# Swapping side chains in a minibinder against Holliday junction resolvase

Target, Holliday junction resolvase: MSNSISTRNKRNKRIGAQWETDLREGLRSEGFDVESLRLAGKEDEGDMVVREGDGKYLVIEAKNAKFEPGVFLGEAIVERENFAKHRGLDLEDVESIVVVKRRGKGWRKAFVLTTVEDYLGLDPQ

Starting minibinder: MTNKEVIAEARRLIPIAKELLKQGKDPEKTRKIIDLLEKIAAKPTANSARLVHWSQKSINRIARR

The two are predicted to dock like this:
Amino acid sequence: MSNSISTRNKRNKRIGAQWETDLREGLRSEGFDVESLRLAGKEDEGDMVVREGDGKYLVIEAKNAKFEPGVFLGEAIVERENFAKHRGLDLEDVESIVVVKRRGKGWRKAFVLTTVEDYLGLDPQ
Amino acid sequence: MTNKEVIAEARRLIPIAKELLKQGKDPEKTRKIIDLLEKIAAKPTANSARLVHWSQKSINRIARR
């Protein structure tokens, strides 16, 4: 079925797009205010943002691919910075996470990746 | 987190934030955190767990200043 490089690439894009849709709709079904983000390349802001109230934003990078947490977290850091920059926000008011799809699990059982520094609110070093 | 857990955590953080206010640490931001946590403890909403998380991070940063 997916024997060509082109067919495999299309399947991978579909799988990634489906994960993003599943996650966004799951979050919305629980009452979260989620917006899809559309920028790409160096100015990428992540896949979606949750407007958490009180001027706080959670940027989400959605991954359904080979588990490469260091790469994923590096991307999420840049995306948080871009999101804050483009909107004139203080970085302390923006958080980013990576949400990684698990095989055979629904969106609620996905992994959340962040750093200890971000999770605990430690100052960047 | 359940609503009970969110309320308990907000109630745990309020006296910590009030102590920072007594110490004069970032009093404007600290007052806002206290007000938010009191609202959450009174009436949690769907986003309250995340706001408690943000509040904990802010308290940690203020305590170090």

Every structure and binding outcome here comes from a computed prediction of the interface, not from measurement.

## p.Trp54Arg

Trp54, in the binder's third helix, hydrogen bonds to the target's Glu52 and rests against its Lys56, Asp93, Val94 and Glu95. The swap to arginine is predicted to strengthen binding greatly, and this mutant becomes the running best.

Arg54 forms salt bridges with the target's Glu52 and Glu95, lies against Lys56, and hydrogen bonds to the backbone of Tyr57 and Glu92. A long, positive side chain probably suits this acidic patch better than a neutral ring. Elsewhere, the binder's Ala46 and Leu51 gain packing, its His53 trades the target's Glu95 for the Tyr119 backbone, and its Arg61 and Arg65 lose touch with the target's Glu92.

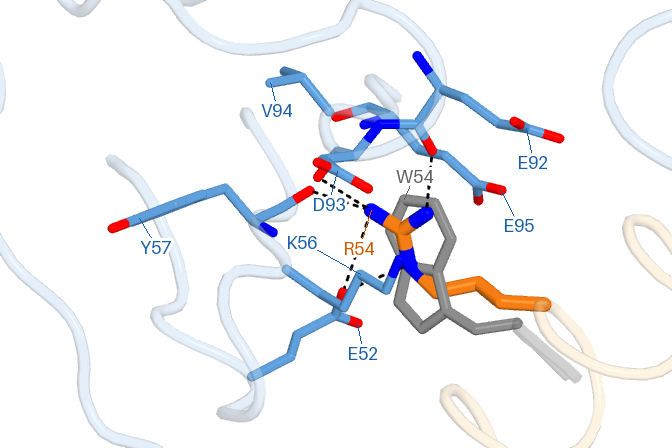
p.Trp54Arg near the target's Glu52, Lys56 and Glu95, with the old side chain gray, the new one orange and target residues blue. Each close-up shows one of several predicted models, with close polar atoms joined by dashes; a bond that most other predictions lack is treated as absent in the text.

## p.Leu51Ala

Leu51, also in the binder's third helix, nestles against the target's Glu52 and Lys56. With alanine here, predicted binding weakens, so leucine stays.

Ala51 makes no lasting contact, and the binder also loses Leu36's packing and Arg54's bond to the target's Glu92 backbone. A methyl group seems too short to cover the hydrocarbon stems of the charged target residues.

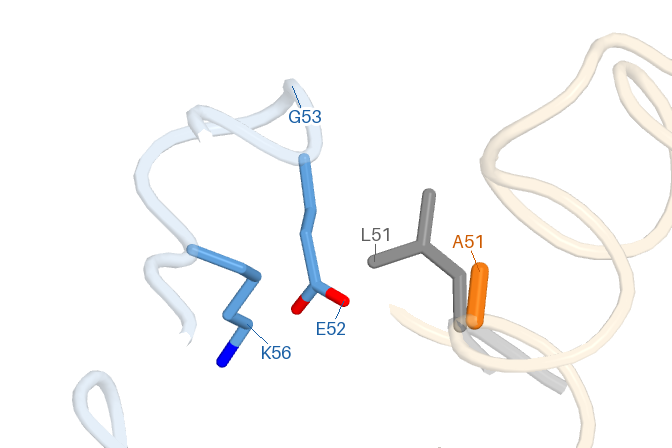
p.Leu51Ala beside the target's Glu52, Gly53 and Lys56.

## p.Arg50Ile

The binder's neighboring Arg50 pairs with the target's Glu52 and Glu95 and leans on its Leu58. Isoleucine is predicted to weaken binding sharply.

The mutant has no reliable placement on the target, so its contacts cannot be read. Isoleucine cannot form salt bridges, which is probably part of the cost.

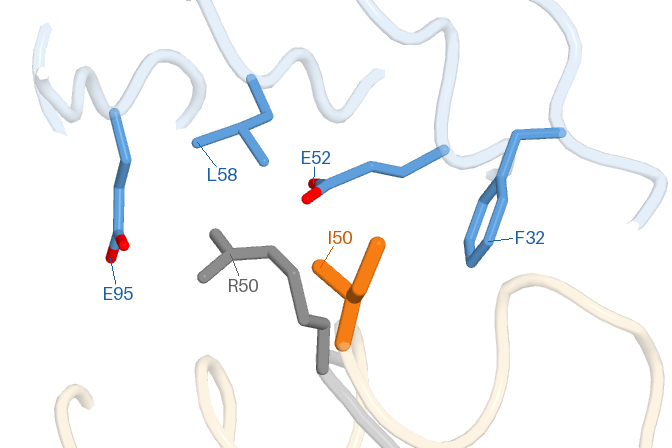
p.Arg50Ile with the target's Phe32, Glu52, Leu58 and Glu95.

## p.Pro15Ala

Pro15 lies in the binder's first helix and has no persistent contact with the target. Swapping it for alanine leaves predicted binding essentially unchanged, and the swap is not carried forward.

Ala15 is equally uninvolved. Alanine generally suits helices better than proline, but no benefit shows at this interface.

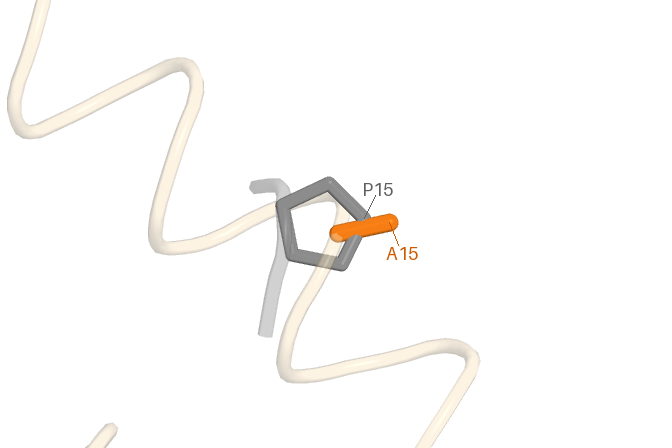
p.Pro15Ala, with no target residue near enough to draw.

## p.Leu51Arg

This mutant puts arginine where the binder's Leu51 meets the target's Glu52 and Lys56. The prediction is for much weaker binding.

Arg51 gains a salt bridge with the target's Asp54 but gives up leucine's packing. As with alanine, the binder's Leu36 and Arg54 also lose contact. The new charge pair apparently cannot replace a close nonpolar fit.

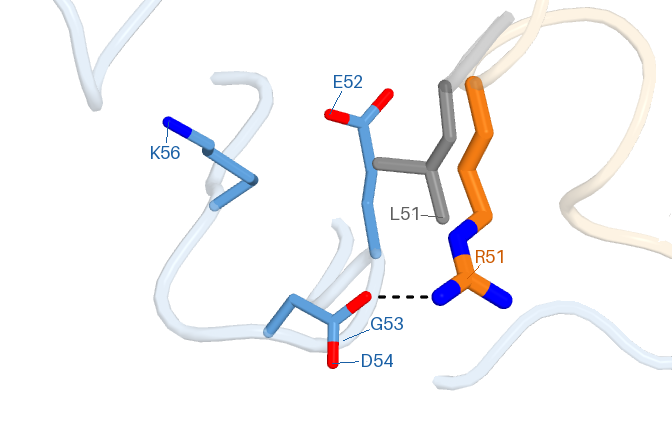
p.Leu51Arg near the target's Glu52, Asp54 and Lys56.

## p.Arg50Pro

Proline replaces the binder's Arg50, the partner of the target's Glu52, Leu58 and Glu95. Predicted binding weakens severely.

No dependable complex emerges. Proline removes the charge and, lacking a backbone amide hydrogen, may also disturb the helix.

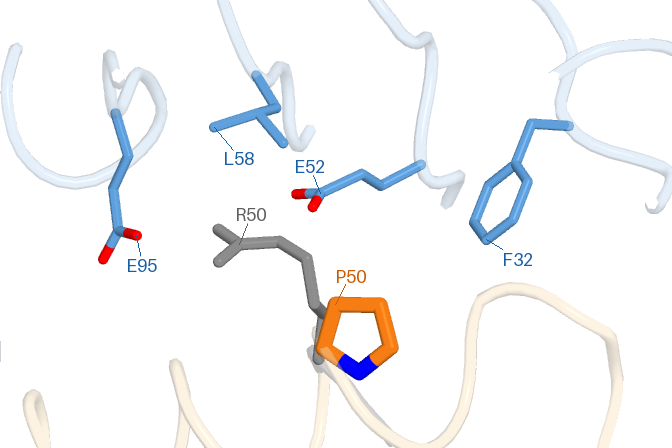
p.Arg50Pro with the target's Phe32, Glu52, Leu58 and Glu95.

## p.Leu36Lys

Leu36, in the binder's second helix, rests on the target's Asp54. The swap to lysine is predicted to weaken binding, and the running best stands.

Lys36 still lies against Asp54 but forms no salt bridge, and its charge comes close to the target's Lys56. Repulsion between the lysines is the likely penalty.

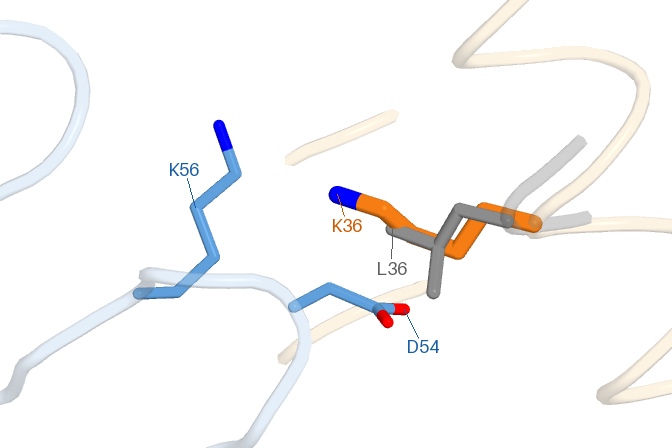
p.Leu36Lys beside the target's Asp54 and Lys56.

## p.Lys57Glu

From the third helix, the binder's Lys57 makes a salt bridge with the target's Glu95, hydrogen bonds to its Asp118 backbone, and touches Leu120 and Gly121. Reversing the charge greatly weakens predicted binding.

The mutant's position on the target is uncertain. In the earlier arrangement, glutamate would face the target's Glu95 and could not donate the hydrogen bond, which plausibly explains the loss.

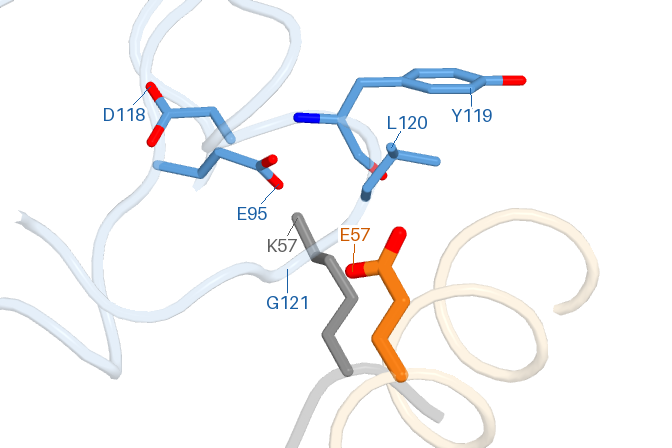
p.Lys57Glu near the target's Glu95, Asp118, Leu120 and Gly121.

## p.Asn47Leu

Asn47 begins the binder's third helix, touching the target's Glu52 and hydrogen bonding to its backbone. With leucine, binding is predicted to be far weaker.

The prediction settles on no trustworthy arrangement. A bulky, nonpolar side chain may be hard to accommodate so near the target's polar backbone.

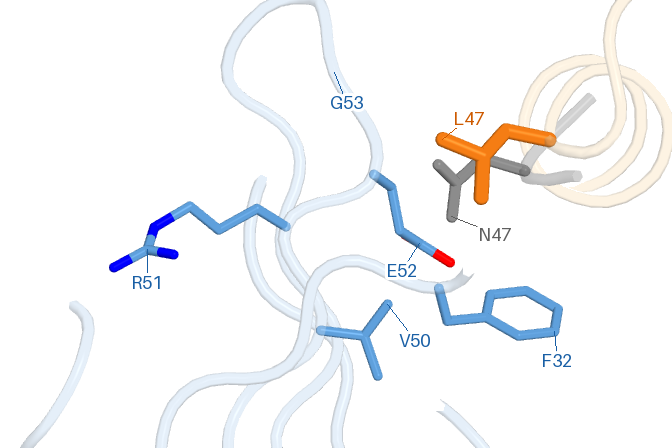
p.Asn47Leu with the target's Phe32, Arg51, Glu52 and Gly53.

## p.Arg50Tyr

Here tyrosine takes over from the binder's Arg50, which contacts the target's Glu52, Leu58 and Glu95. A large weakening of binding is predicted.

Again the complex is too uncertain to interpret. Tyrosine offers size and a hydrogen bond donor, but evidently these do not substitute for arginine's flexible reach and charged tip.

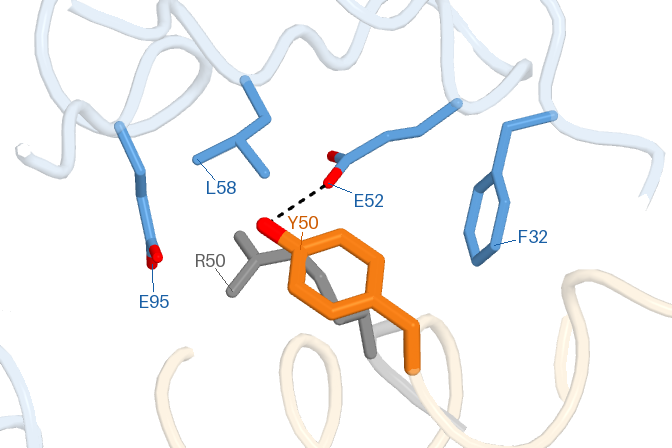
p.Arg50Tyr with the target's Phe32, Glu52, Leu58 and Glu95.

## p.Arg54Gln

The binder's Arg54 bridges the target's Glu52 and Glu95, lies along Lys56, and bonds to the backbone of Tyr57 and Glu92. Glutamine weakens predicted binding, so arginine is retained.

Gln54 keeps only the bond to the target's Glu92 backbone, and the binder's Arg50 stops packing against Glu52. Neutral glutamine and tryptophan both fall short of arginine, suggesting that charge and reach matter here.

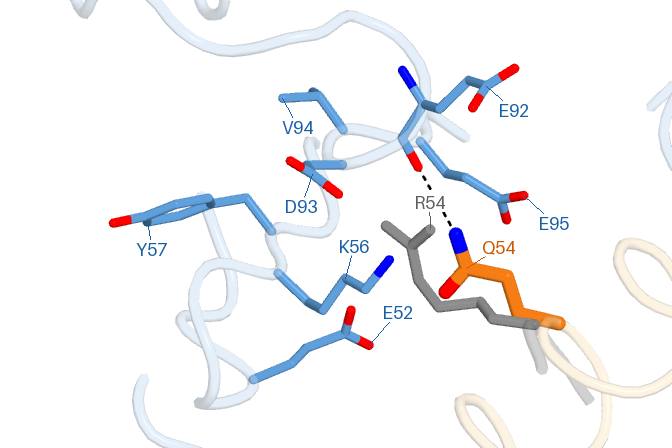
p.Arg54Gln among the target's Glu52, Tyr57, Glu92 and Glu95.

## p.Leu51Val

Valine replaces the binder's Leu51 against the target's Glu52 and Lys56. This swap is predicted to weaken binding substantially.

Val51 only grazes Glu52. Together with alanine and arginine, it suggests a need for leucine's particular length and shape. The contacts do not explain why valine costs more than alanine, though branching next to the backbone is less comfortable in a helix.

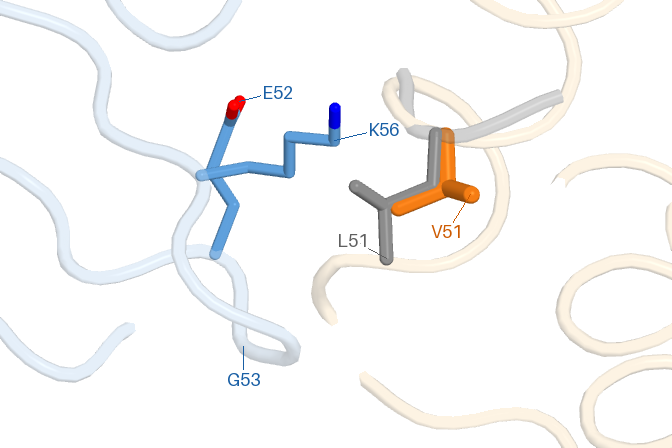
p.Leu51Val beside the target's Glu52, Gly53 and Lys56.

## p.Lys22Ala

Lys22, in the binder's first helix, makes no sustained contact with the target. Predicted binding is about the same with alanine, and the running best keeps its lysine.

Ala22 also stays clear of the target, so this charge appears to contribute little.

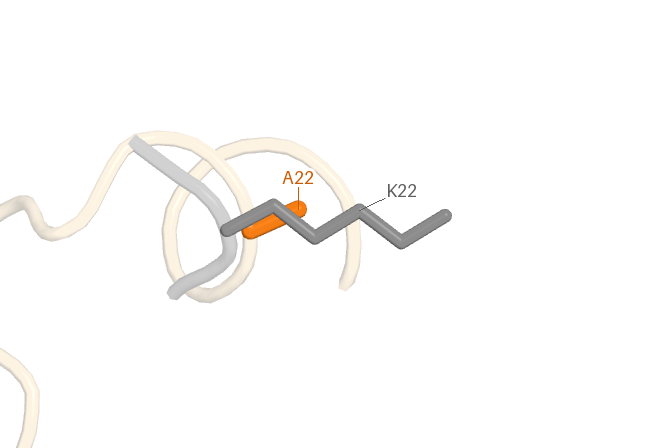
p.Lys22Ala, with no target residue within drawing range.

## p.Asn47Ser

Serine replaces the binder's Asn47, which touches the target's Glu52 and bonds to its backbone. The swap is predicted to strengthen binding, and this mutant becomes the running best, carrying Arg54 with it.

Ser47 still sits against Glu52 but lacks the hydrogen bond, so the contacts alone do not explain the gain. Given the leucine result, a small polar residue may simply fit best at the start of this helix.

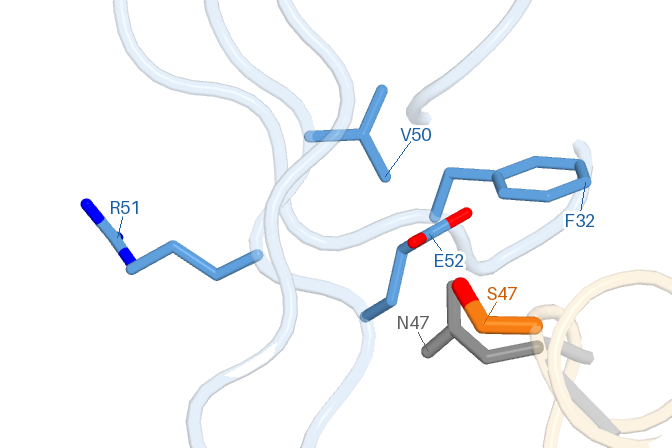
p.Asn47Ser near the target's Phe32, Val50, Arg51 and Glu52.

## p.Ser58Arg

Ser58, in the binder's third helix, just brushes the target's Glu92. Arginine here is predicted to weaken binding greatly.

Arg58 bonds to the Glu92 backbone but brings positive charge near the target's Lys56. The binder's Lys57 and Arg61 gain contacts with the target's Tyr119 and Asp123, respectively. However, the binder's Arg54 loses its salt bridge to Glu52, Arg50 its packing there, and His53 its backbone bond. Repulsion and bulk probably unsettle the central contacts.

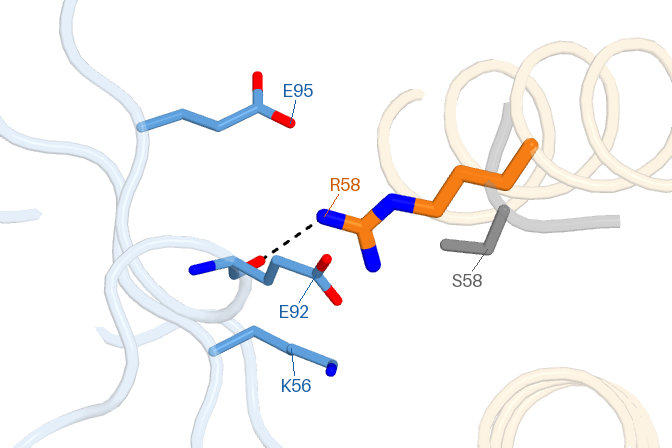
p.Ser58Arg near the target's Lys56, Glu92 and Glu95.

## p.Arg50Lys

Lysine preserves the charge of the binder's Arg50, which engages the target's Glu52, Leu58 and Glu95. Predicted binding becomes much weaker.

Lys50 keeps the salt bridges and the Leu58 contact, losing only the packing against Glu52. That hardly accounts for so large a change. Since every replacement tried here fares poorly, arginine's broad, flat guanidinium group probably matters beyond its charge.

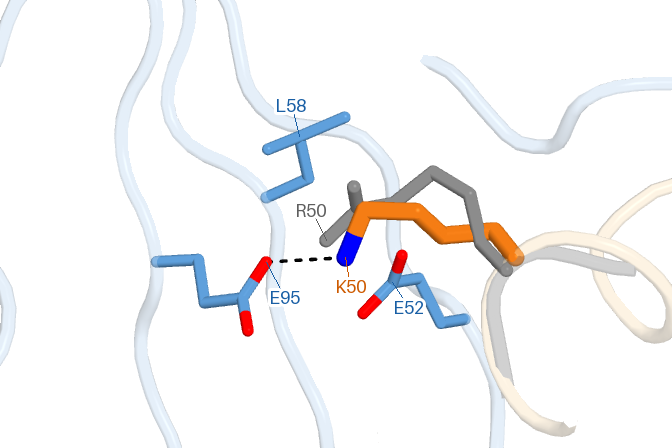
p.Arg50Lys with the target's Glu52, Leu58 and Glu95.

## p.Arg61Pro

Arg61, late in the binder's third helix, hydrogen bonds to the backbone of the target's Gly121. Proline is predicted to weaken binding drastically.

The mutant cannot be placed with confidence. Proline cannot make that bond and probably distorts the helix, and this swap does not separate the two effects.

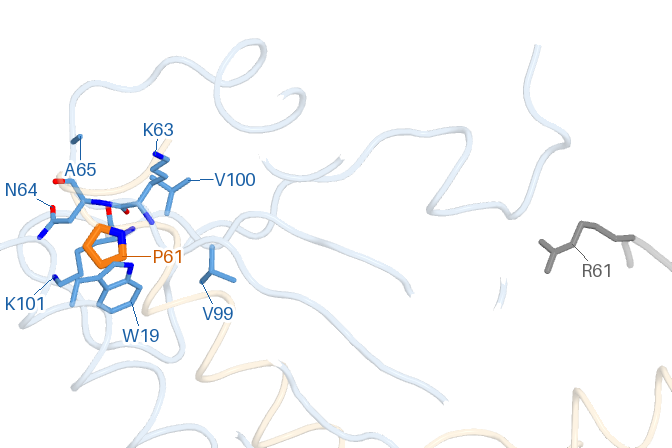
p.Arg61Pro laid onto the earlier design's pose, with the target's Trp19, Lys63, Asn64 and Lys101 among the residues drawn.

## The design with p.Trp54Arg and p.Asn47Ser

The best design overall carries these two swaps. Its interface is confidently modelled, and it is predicted to bind far more strongly than the starting minibinder.

Final sequence: MTNKEVIAEARRLIPIAKELLKQGKDPEKTRKIIDLLEKIAAKPTASSARLVHRSQKSINRIARR

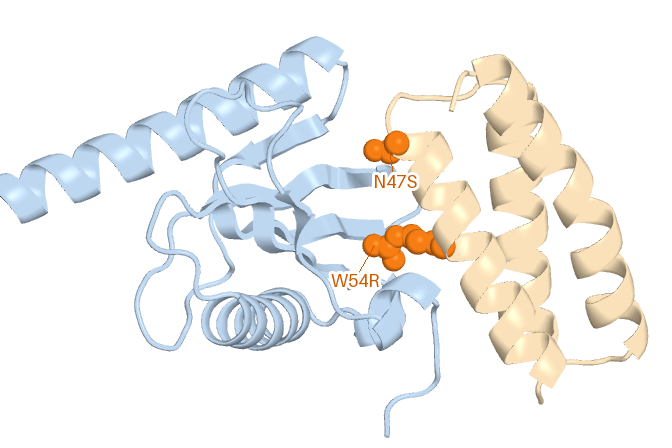
The whole complex, with the target pale blue, the binder pale orange and the changed side chains, Ser47 and Arg54, as orange spheres.

## What this target wants

The predictions favor a helix that presents positive side chains to the target's Glu52 and Glu95. On the binder, that means arginine at positions 50 and 54 and lysine at 57, with even lysine a poor substitute at 50. Around this core, they favor leucine at 51 and 36 for packing, and small, polar serine at 47 and 58. The binder's His53, Arg61 and Arg64 bond to the target's backbone at Tyr119 or Gly121, while its Lys29 and Arg64 pair with the target's Glu92 and Asp123, though these contacts are little tested.

The predictions disfavor adding positive charge at binder positions 36, 51 and 58, all near the target's Lys56. They also argue against an acid at 57, a bulky nonpolar residue at 47, and proline in the contacting helix. Binder positions 15 and 22 lie outside the interface and accept alanine with little predicted effect.